Nanobody design against a bacterial helix-turn-helix regulator

A leucine at the start of a helix stands out on the target, a bacterial helix-turn-helix transcriptional regulator. It lies in a largely hydrophobic patch that also holds a phenylalanine and a tryptophan, and the binder facing it is a nanobody (VHH). No laboratory data are involved: all structures and binding effects here are computed predictions.

Target sequence: MSLSKQQSTQLKTFGAAVRRLRNAQNLTQERLAERVQLNPRTVQKIEAGDVNILLTTVFRIQKALGCRWEDLLG

Starting nanobody: QVQLVETGGGLVQAGGSLRLSCAASGNIFSIGPMGWFRQAPGKQRELVAAITEGGTPQYADSVKGRFTISRDNTKGSVYLQMNSLKPEDTAVYYCAADIQEYGGEEELYWGRGTQVTVSS

Backbone model:
Amino acid sequence: MSLSKQQSTQLKTFGAAVRRLRNAQNLTQERLAERVQLNPRTVQKIEAGDVNILLTTVFRIQKALGCRWEDLLG
Amino acid sequence: QVQLVETGGGLVQAGGSLRLSCAASGNIFSIGPMGWFRQAPGKQRELVAAITEGGTPQYADSVKGRFTISRDNTKGSVYLQMNSLKPEDTAVYYCAADIQEYGGEEELYWGRGTQVTVSS
């Protein structure tokens, strides 16, 4: 999938937020993946900003982390 | 083929109101969650409001009480009523939705955006 420079930066910012929030709760990528019904490899790619994601997935991550939207999306 | 088109942006004075509309068109089998995001110059894109297929809304803290999201599943449309606008609401507003075409997979689609400018 070809991504613009701006889109790539936004996905990396989102991914970094996911990683930060997950680590704050002492969750492994495998446990987060289980909560959001994704492959752990996909969670790795999301946290690295290497894959586009569905809104459904964003909502599942927000719920699984129990975080404020501002902390997740900036 | 599938397109999301935003309308309703413009210039408004602080304290004013705008209503944004976004219509999905094309070979659509189903539409899942829909939402509004915004990006101000020099800032990251942020969620403004989102709404599930069943109509359950969610809002960023910065807009709660001032903005209302709704959707019309018959028209494939999502709306954002923006009241009590502030200069900090100035941004390009983007519609987003998870859409499945007939014969295809669900994918995230974005509109081209509509400018909202709130003057003091």
């Amino acid at each position: 999938m070809s991504l613009s420079k701006q889109q790539s930066t936004q996905l990396k910012t989102f991914g970094a937020a996911v990683r930060r929030l997950r680590n704050a709760q002492n969750l492994t990528q495998e446990r987060l993946a289980e909560r959001v019904q994704l492959n752990p490899r996909t969670v790795q790619k999301i946290e690295a900003g290497d894959v586009n994601i569905l809104l459904t997935t964003v909502f599942r991550i927000q719920k699984a982390l129990g975080c404020r939207w501002e902390d997740l999306l900036g | 083929q599938v397109q999301l088109v935003e309308t309703g942006g413009g210039l408004v004075q602080a304290g004013g109101s705008l209503r944004l509309s976004c219509a999905a068109s094309g070979n659509i089998f189903s539409i899942g969650p829909m939402g509004w995001f915004r990006q101000a110059p020099g800032k990251q894109r942020e969620l403004v409001a989102a709404i599930t297929e069943g109509g359950t809304p969610q809002y960023a803290d910065s807009v709660k009480g001032r903005f209302t999201i709704s959707r019309d599943n018959t028209k494939g449309s999502v709306y954002l009523q923006m009241n009590s606008l502030k200069p900090e609401d100035t941004a390009v507003y983007y519609c987003a939705a998870d859409i499945q075409e007939y014969g295809g997979e669900e994918e995230l689609y974005w509109g081209r955006g509509t400018q909202v400018t709130v003057s003091s």

Residues are numbered sequentially along each chain, not by an antibody scheme. At the outset, the binder's CDR3 lies against target L54, L55 and T56, its CDR1 and CDR2 meet target F59, and its framework covers target L55, W69 and L73. Each step makes one or more changes to the binder and is compared with the parent sequence, the best design up to that point.

Step 1. Problem: What happens with Q58Y in CDR2 and L108A in CDR3? Solution: The pair is predicted to be harmless, but without a gain it is not kept. Binder Q58 rests against target W69 and hydrogen bonds to it, whereas the tyrosine finds no lasting partner. A108 gives up target L55, keeps L54 and forms a backbone hydrogen bond to N52, while binder P33 gains target T56. The losses and gains may cancel.

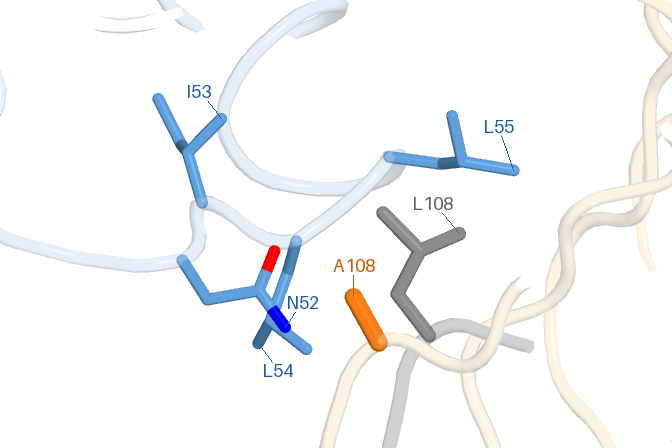
L108A beside target N52, I53, L54 and L55, with the old side chain gray, the new one orange and target residues blue. The close-ups each come from a single predicted structure, whose polar contacts are dashed; only those that persist from model to model count as bonds in the text.

Step 2. Problem: How does L108F in CDR3 fare? Solution: It is predicted to be harmless, and the parent sequence stands. The leucine touches target L54 and L55, while the ring touches only L55, which binder P33 now also reaches. The extra bulk appears to redistribute contact without improving it.

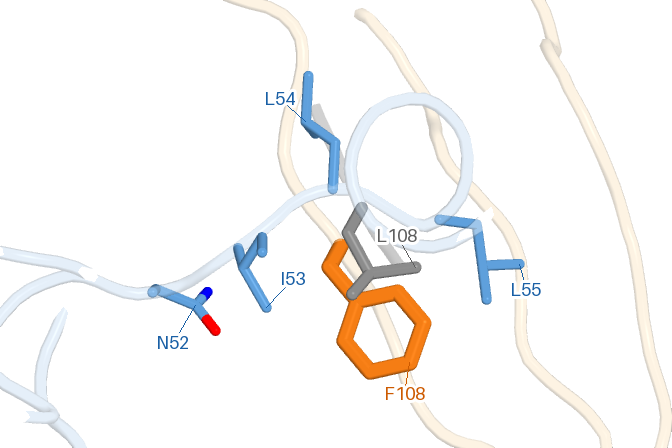
L108F with target N52, I53, L54 and L55.

Step 3. Problem: What does P33A do in CDR1? Solution: This change is predicted to be harmless and is not retained. Proline lies against target F59, and alanine meets both F59 and L55. The rigid proline ring seems dispensable, though a methyl group offers little hydrophobic surface in return.

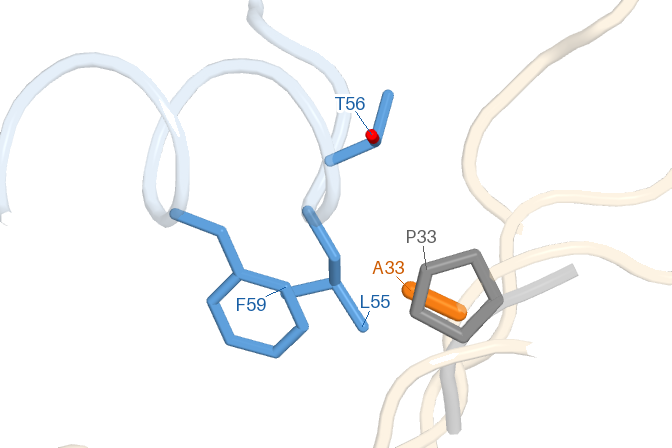
P33A near target L55, T56 and F59.

Step 4. Problem: What is the effect of removing a CDR3 charge with E107Q? Solution: The swap is predicted to be harmless, leaving the parent sequence in place. Glutamate only grazes target L54, and the neutral glutamine leans on target M1. A contact with a probably mobile chain end may be worth little.

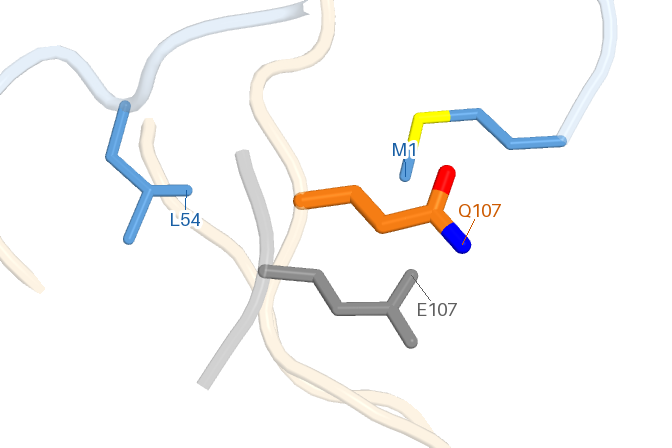
E107Q with target M1 and L54.

Step 5. Problem: How does the design respond to D98L in CDR3? Solution: The change is predicted to be very harmful and is dropped. Binder D98 sits against target L54 and L55, hydrogen bonding to the backbone of L55 and T56 and to the T56 side chain. With leucine, the complex can no longer be modelled reliably. The first turn of a helix exposes backbone NH groups, so the carboxylate probably acts as a cap, which leucine cannot do.

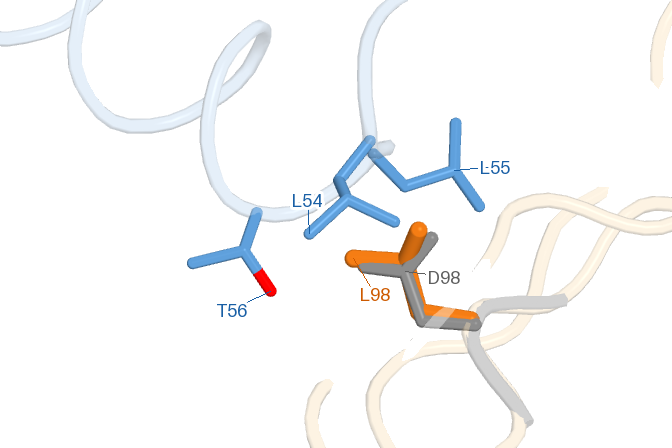
D98L laid onto the earlier design's pose, beside target L54, L55 and T56.

Step 6. Problem: What about a small polar residue there, D98T? Solution: Threonine is also predicted to be very harmful and is discarded. The aspartate's hydrogen bonds to target L55 and T56 give way to an uncertain placement of the whole binder. A hydroxyl presumably lacks the reach and charge of a carboxylate.

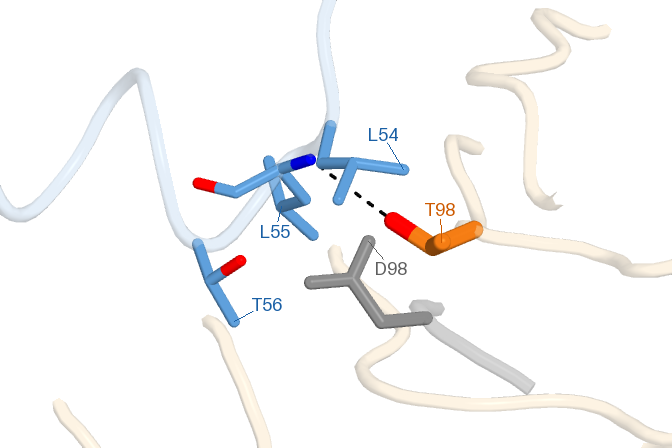
D98T with target L54, L55 and T56.

Step 7. Problem: What follows from P33V and G35W together in CDR1? Solution: The combination is predicted to be very harmful, so neither stays. In the parent sequence, P33 meets target F59 and G35 just brushes target L55, but the variant has no dependable binding position. Tryptophan may be too large for a space occupied by glycine, although the two changes are not separated.

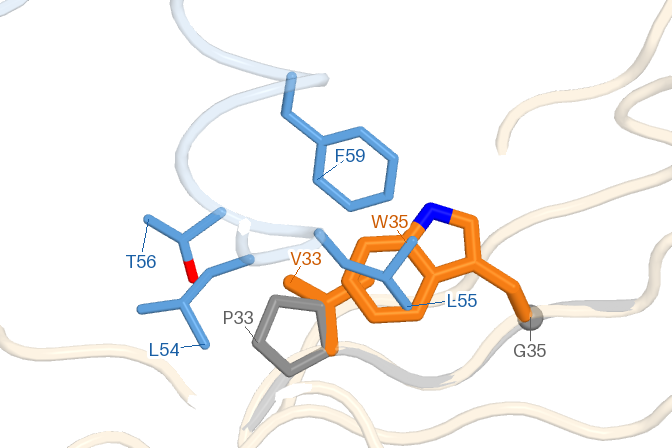
P33V and G35W laid onto the earlier design's pose, near target L54, L55, T56 and F59.

Step 8. Problem: How do G35K in CDR1 and E107Q in CDR3 fare together? Solution: They are predicted to be very harmful and are set aside. G35 and E107 lightly touch target L55 and L54 respectively, and the variant cannot be placed with confidence. Since E107Q alone makes little difference in step 4, lysine is the likely cause, perhaps by crowding a long, charged side chain against a hydrophobic surface.

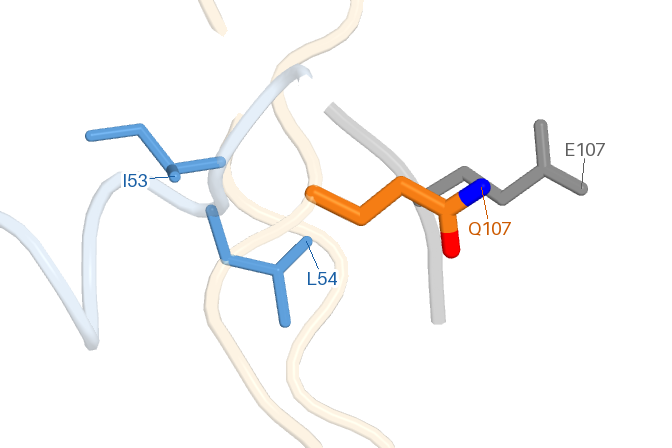
E107Q laid onto the earlier design's pose, with target I53 and L54.

Step 9. Problem: What comes of M34V in CDR1 with P57T in CDR2? Solution: This pair is predicted to be helpful, and both enter the parent sequence. Binder residue 34 skims target L55 before and after, and binder residue 57 has no stable target contact either way. Elsewhere, binder F37 gains target W69, while binder E46 comes near the like charge of target E70. Direct contacts do not explain the improvement; either change or both may adjust how the binder sits.

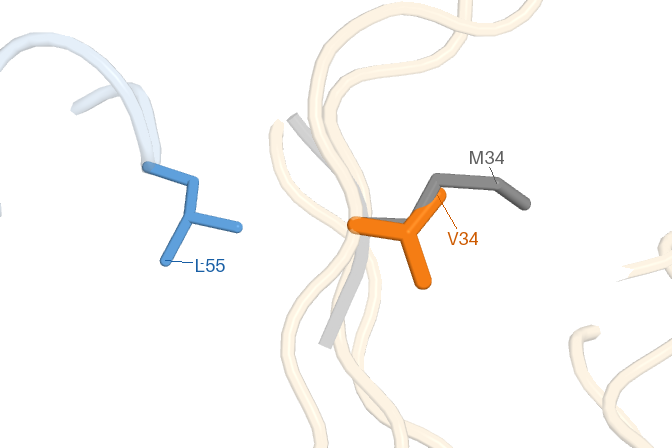
M34V next to target L55.

Step 10. Problem: What results from P33N in CDR1 and A97R in CDR3? Solution: The changes are predicted to be very harmful and are not adopted. P33, now only brushing target L55 and T56, becomes an asparagine that hydrogen bonds to T56. A97 grazes target L55, whereas arginine holds no consistent contact. Polar groups may be costly beside this leucine, despite the new bond, but the blame cannot be divided.

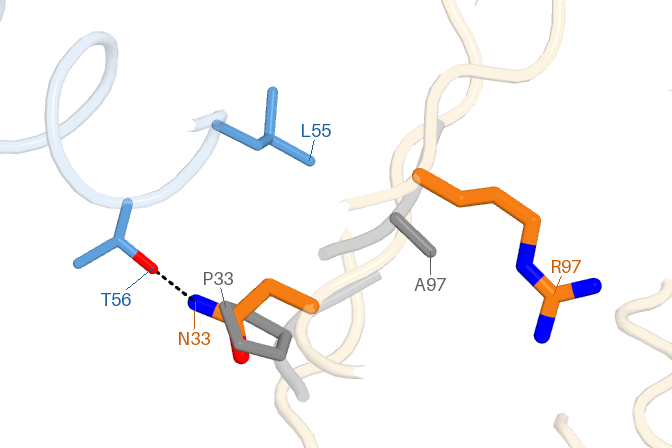
P33N and A97R with target L55 and T56.

Step 11. Problem: How does L108F fare in the current parent sequence? Solution: Here it is predicted to be helpful and is carried forward. Leucine contacts target I53, L54 and L55, and phenylalanine keeps these while extending to target V58. The broad ring plausibly covers more of the hydrophobic patch. Comparison with step 2 shows that the value of a change can depend on the surrounding sequence.

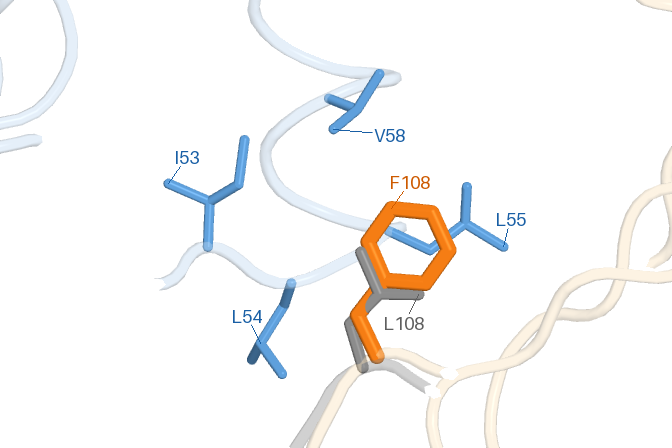
L108F among target I53, L54, L55 and V58.

Step 12. Problem: What does E106P do in CDR3? Solution: Proline is predicted to be harmless here, but is not taken up. Both side chains rest on target L54, suggesting that this contact relies on their carbon atoms and does not need the charge.

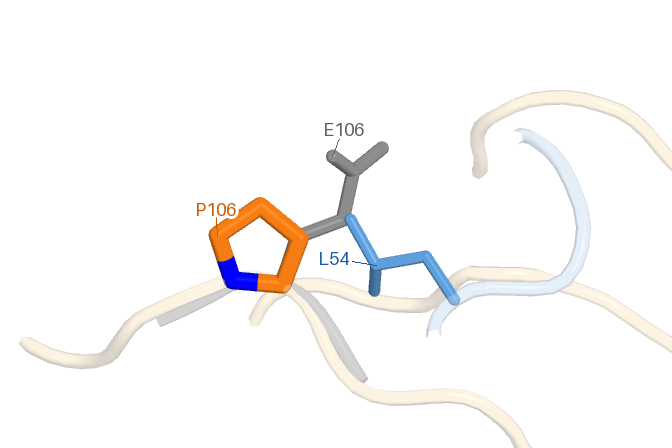
E106P beside target L54.

Step 13. Problem: What if E106P is combined with F108L? Solution: Together they are predicted to be harmful, and the parent sequence is unchanged. Residue 106 still meets target L54, but leucine at 108 loses target I53 and V58, keeping L54 and L55. As E106P alone has little effect, the smaller side chain at 108 is probably responsible.

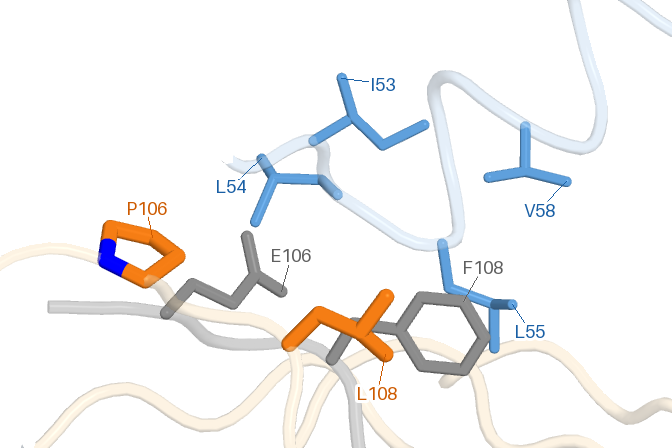
F108L and E106P with target I53, L54, L55 and V58.

Step 14. Problem: How does an aromatic residue fare in the CDR3 change D98Y? Solution: Tyrosine is predicted to be very harmful and is rejected. The aspartate nestles against target L54 and L55 and bonds to the L55 and T56 backbone, while the variant yields no trustworthy complex. A bulky neutral ring is unlikely to reproduce that compact cap.

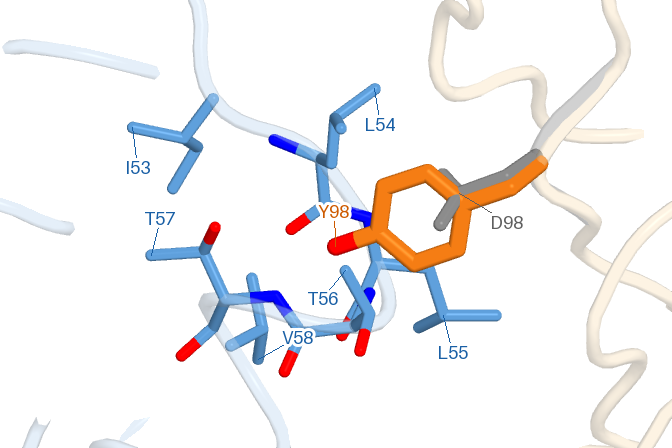
D98Y laid onto the earlier design's pose, with target I53, L54, L55, T56, T57 and V58.

Step 15. Problem: What is the outcome of A50L in CDR2 with D98R in CDR3? Solution: The pair is predicted to be very harmful, and neither is kept. Beforehand, binder A50 touches target F59 and D98 bonds to the backbone at the start of the target helix; afterwards, the binding position is unresolved. Arginine donates hydrogen bonds where an acceptor seems needed. That could account for the loss, leaving the effect of A50L unknown.

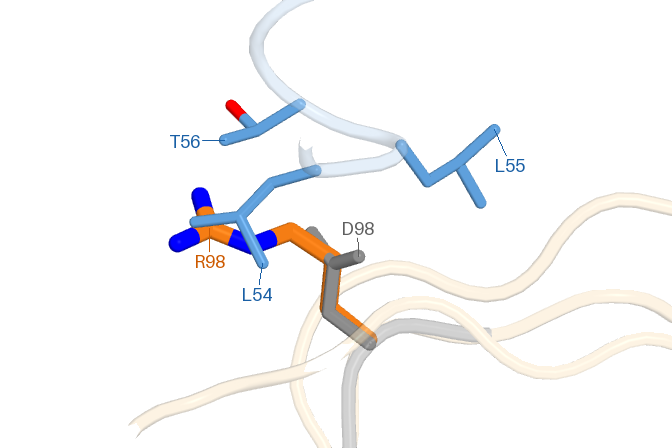
D98R laid onto the earlier design's pose, near target L54, L55 and T56.

Step 16. Problem: What happens with P33L in CDR1 and E107Q in CDR3? Solution: These changes are predicted to be helpful, and both join the parent sequence. Proline contacts only target T56, whereas leucine spans L55, T56 and F59. Glutamine trades a glancing touch on target L54 for contact with M1, and binder F37 gains target F59. Fuller hydrophobic coverage by leucine is a plausible reason, but neither change is tested alone in this background.

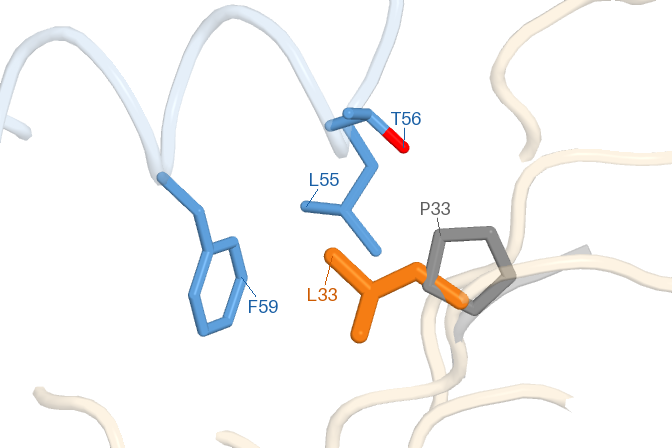
P33L with target L55, T56 and F59.

Step 17. Problem: How do Q58F in CDR2 and D98L in CDR3 perform? Solution: They are predicted to be very harmful and go no further. Binder Q58 now only skims target F59, while D98 hydrogen bonds to target L55 and T56. The variant has no credible docked arrangement. D98L alone has this effect in step 5, so little can be inferred about Q58F.

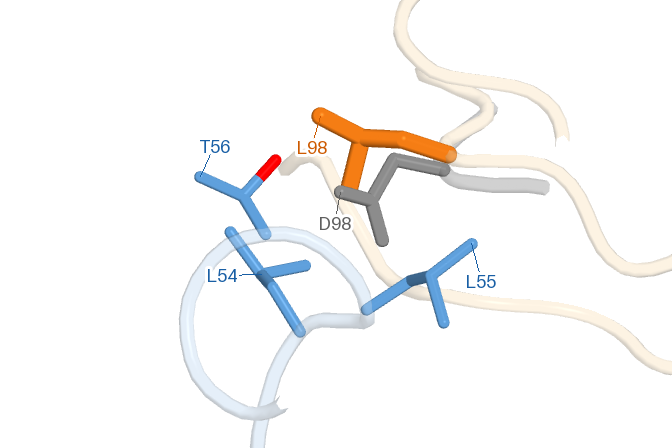
D98L laid onto the earlier design's pose, with target L54, L55 and T56.

Step 18. Problem: What do L33A in CDR1 and F108L in CDR3 produce? Solution: The pair is predicted to be harmful and is left out. Unlike L33, alanine misses target F59 and only brushes L55 and T56. Leucine at 108 meets the same target residues as the ring, I53, L54 and L55. Binder F37 also loses target F59, and D98 loses its bond to the T56 side chain. Shrinking both residues seems to loosen the wider interface.

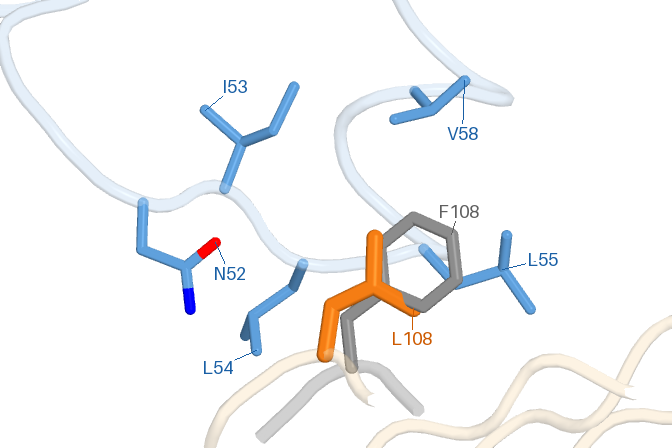
F108L near target N52, I53, L54, L55 and V58.

Step 19. Problem: What is the effect of A96F with F108V in CDR3? Solution: This combination is predicted to be very harmful, so the parent sequence stays. A96 fits against target L55 and F108 covers target I53, L54 and L55, but the variant cannot be positioned reliably. A ring at 96 may crowd L55, valine at 108 may be too short, or both.

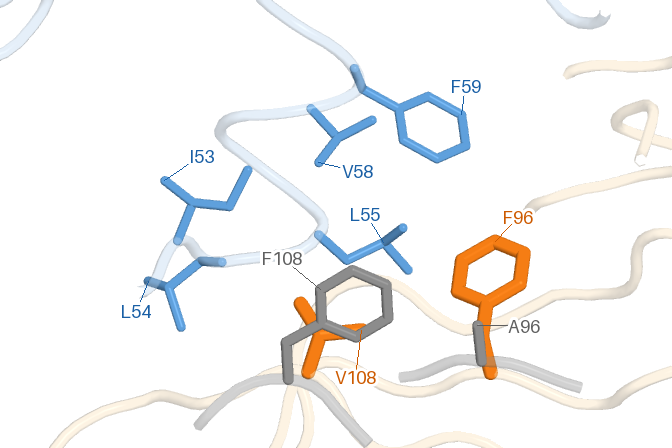
F108V and A96F laid onto the earlier design's pose, with target I53, L54, L55, V58 and F59.

The best design is the one from step 16, carrying P33L, M34V, P57T, E107Q and L108F. It is predicted to be far better than the start, with a confidently modelled interface.

Final nanobody: QVQLVETGGGLVQAGGSLRLSCAASGNIFSIGLVGWFRQAPGKQRELVAAITEGGTTQYADSVKGRFTISRDNTKGSVYLQMNSLKPEDTAVYYCAADIQEYGGEEQFYWGRGTQVTVSS

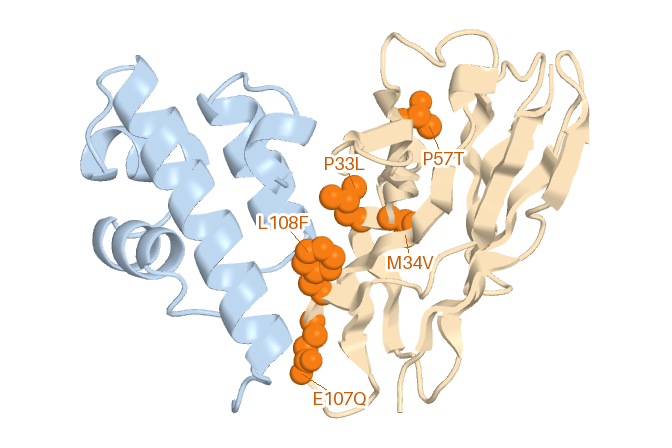
The whole final complex, with the target pale blue, the binder pale orange and side chains that differ from the start as orange spheres.

For this target, the predictions favor a polar anchor surrounded by hydrophobic contacts. The anchor is binder D98, whose carboxylate accepts hydrogen bonds from target L55 and T56 at the start of their helix. Around it, they favor phenylalanine at binder 108 over target I53, L54 and L55, and leucine at binder 33 across target L55, T56 and F59, both in the presence of binder V34 and T57. Binder F37, L47 and A50 add to the coverage of target F59, with the first two also meeting W69. At the edge, binder Q44 and R45 reach target G74 and L73 respectively, and binder E46 remains near the like charge of target E70, a pairing no step changes directly. Binder positions 106 and 107 appear more tolerant.

The predictions argue against replacing D98 or shrinking the side chains at 33 and 108 once they are in place. They also discourage large or charged residues at binder 35, 96 and 97, close to target L55, although that evidence comes from paired changes. The glycine and alanines there probably leave that leucine the room it needs.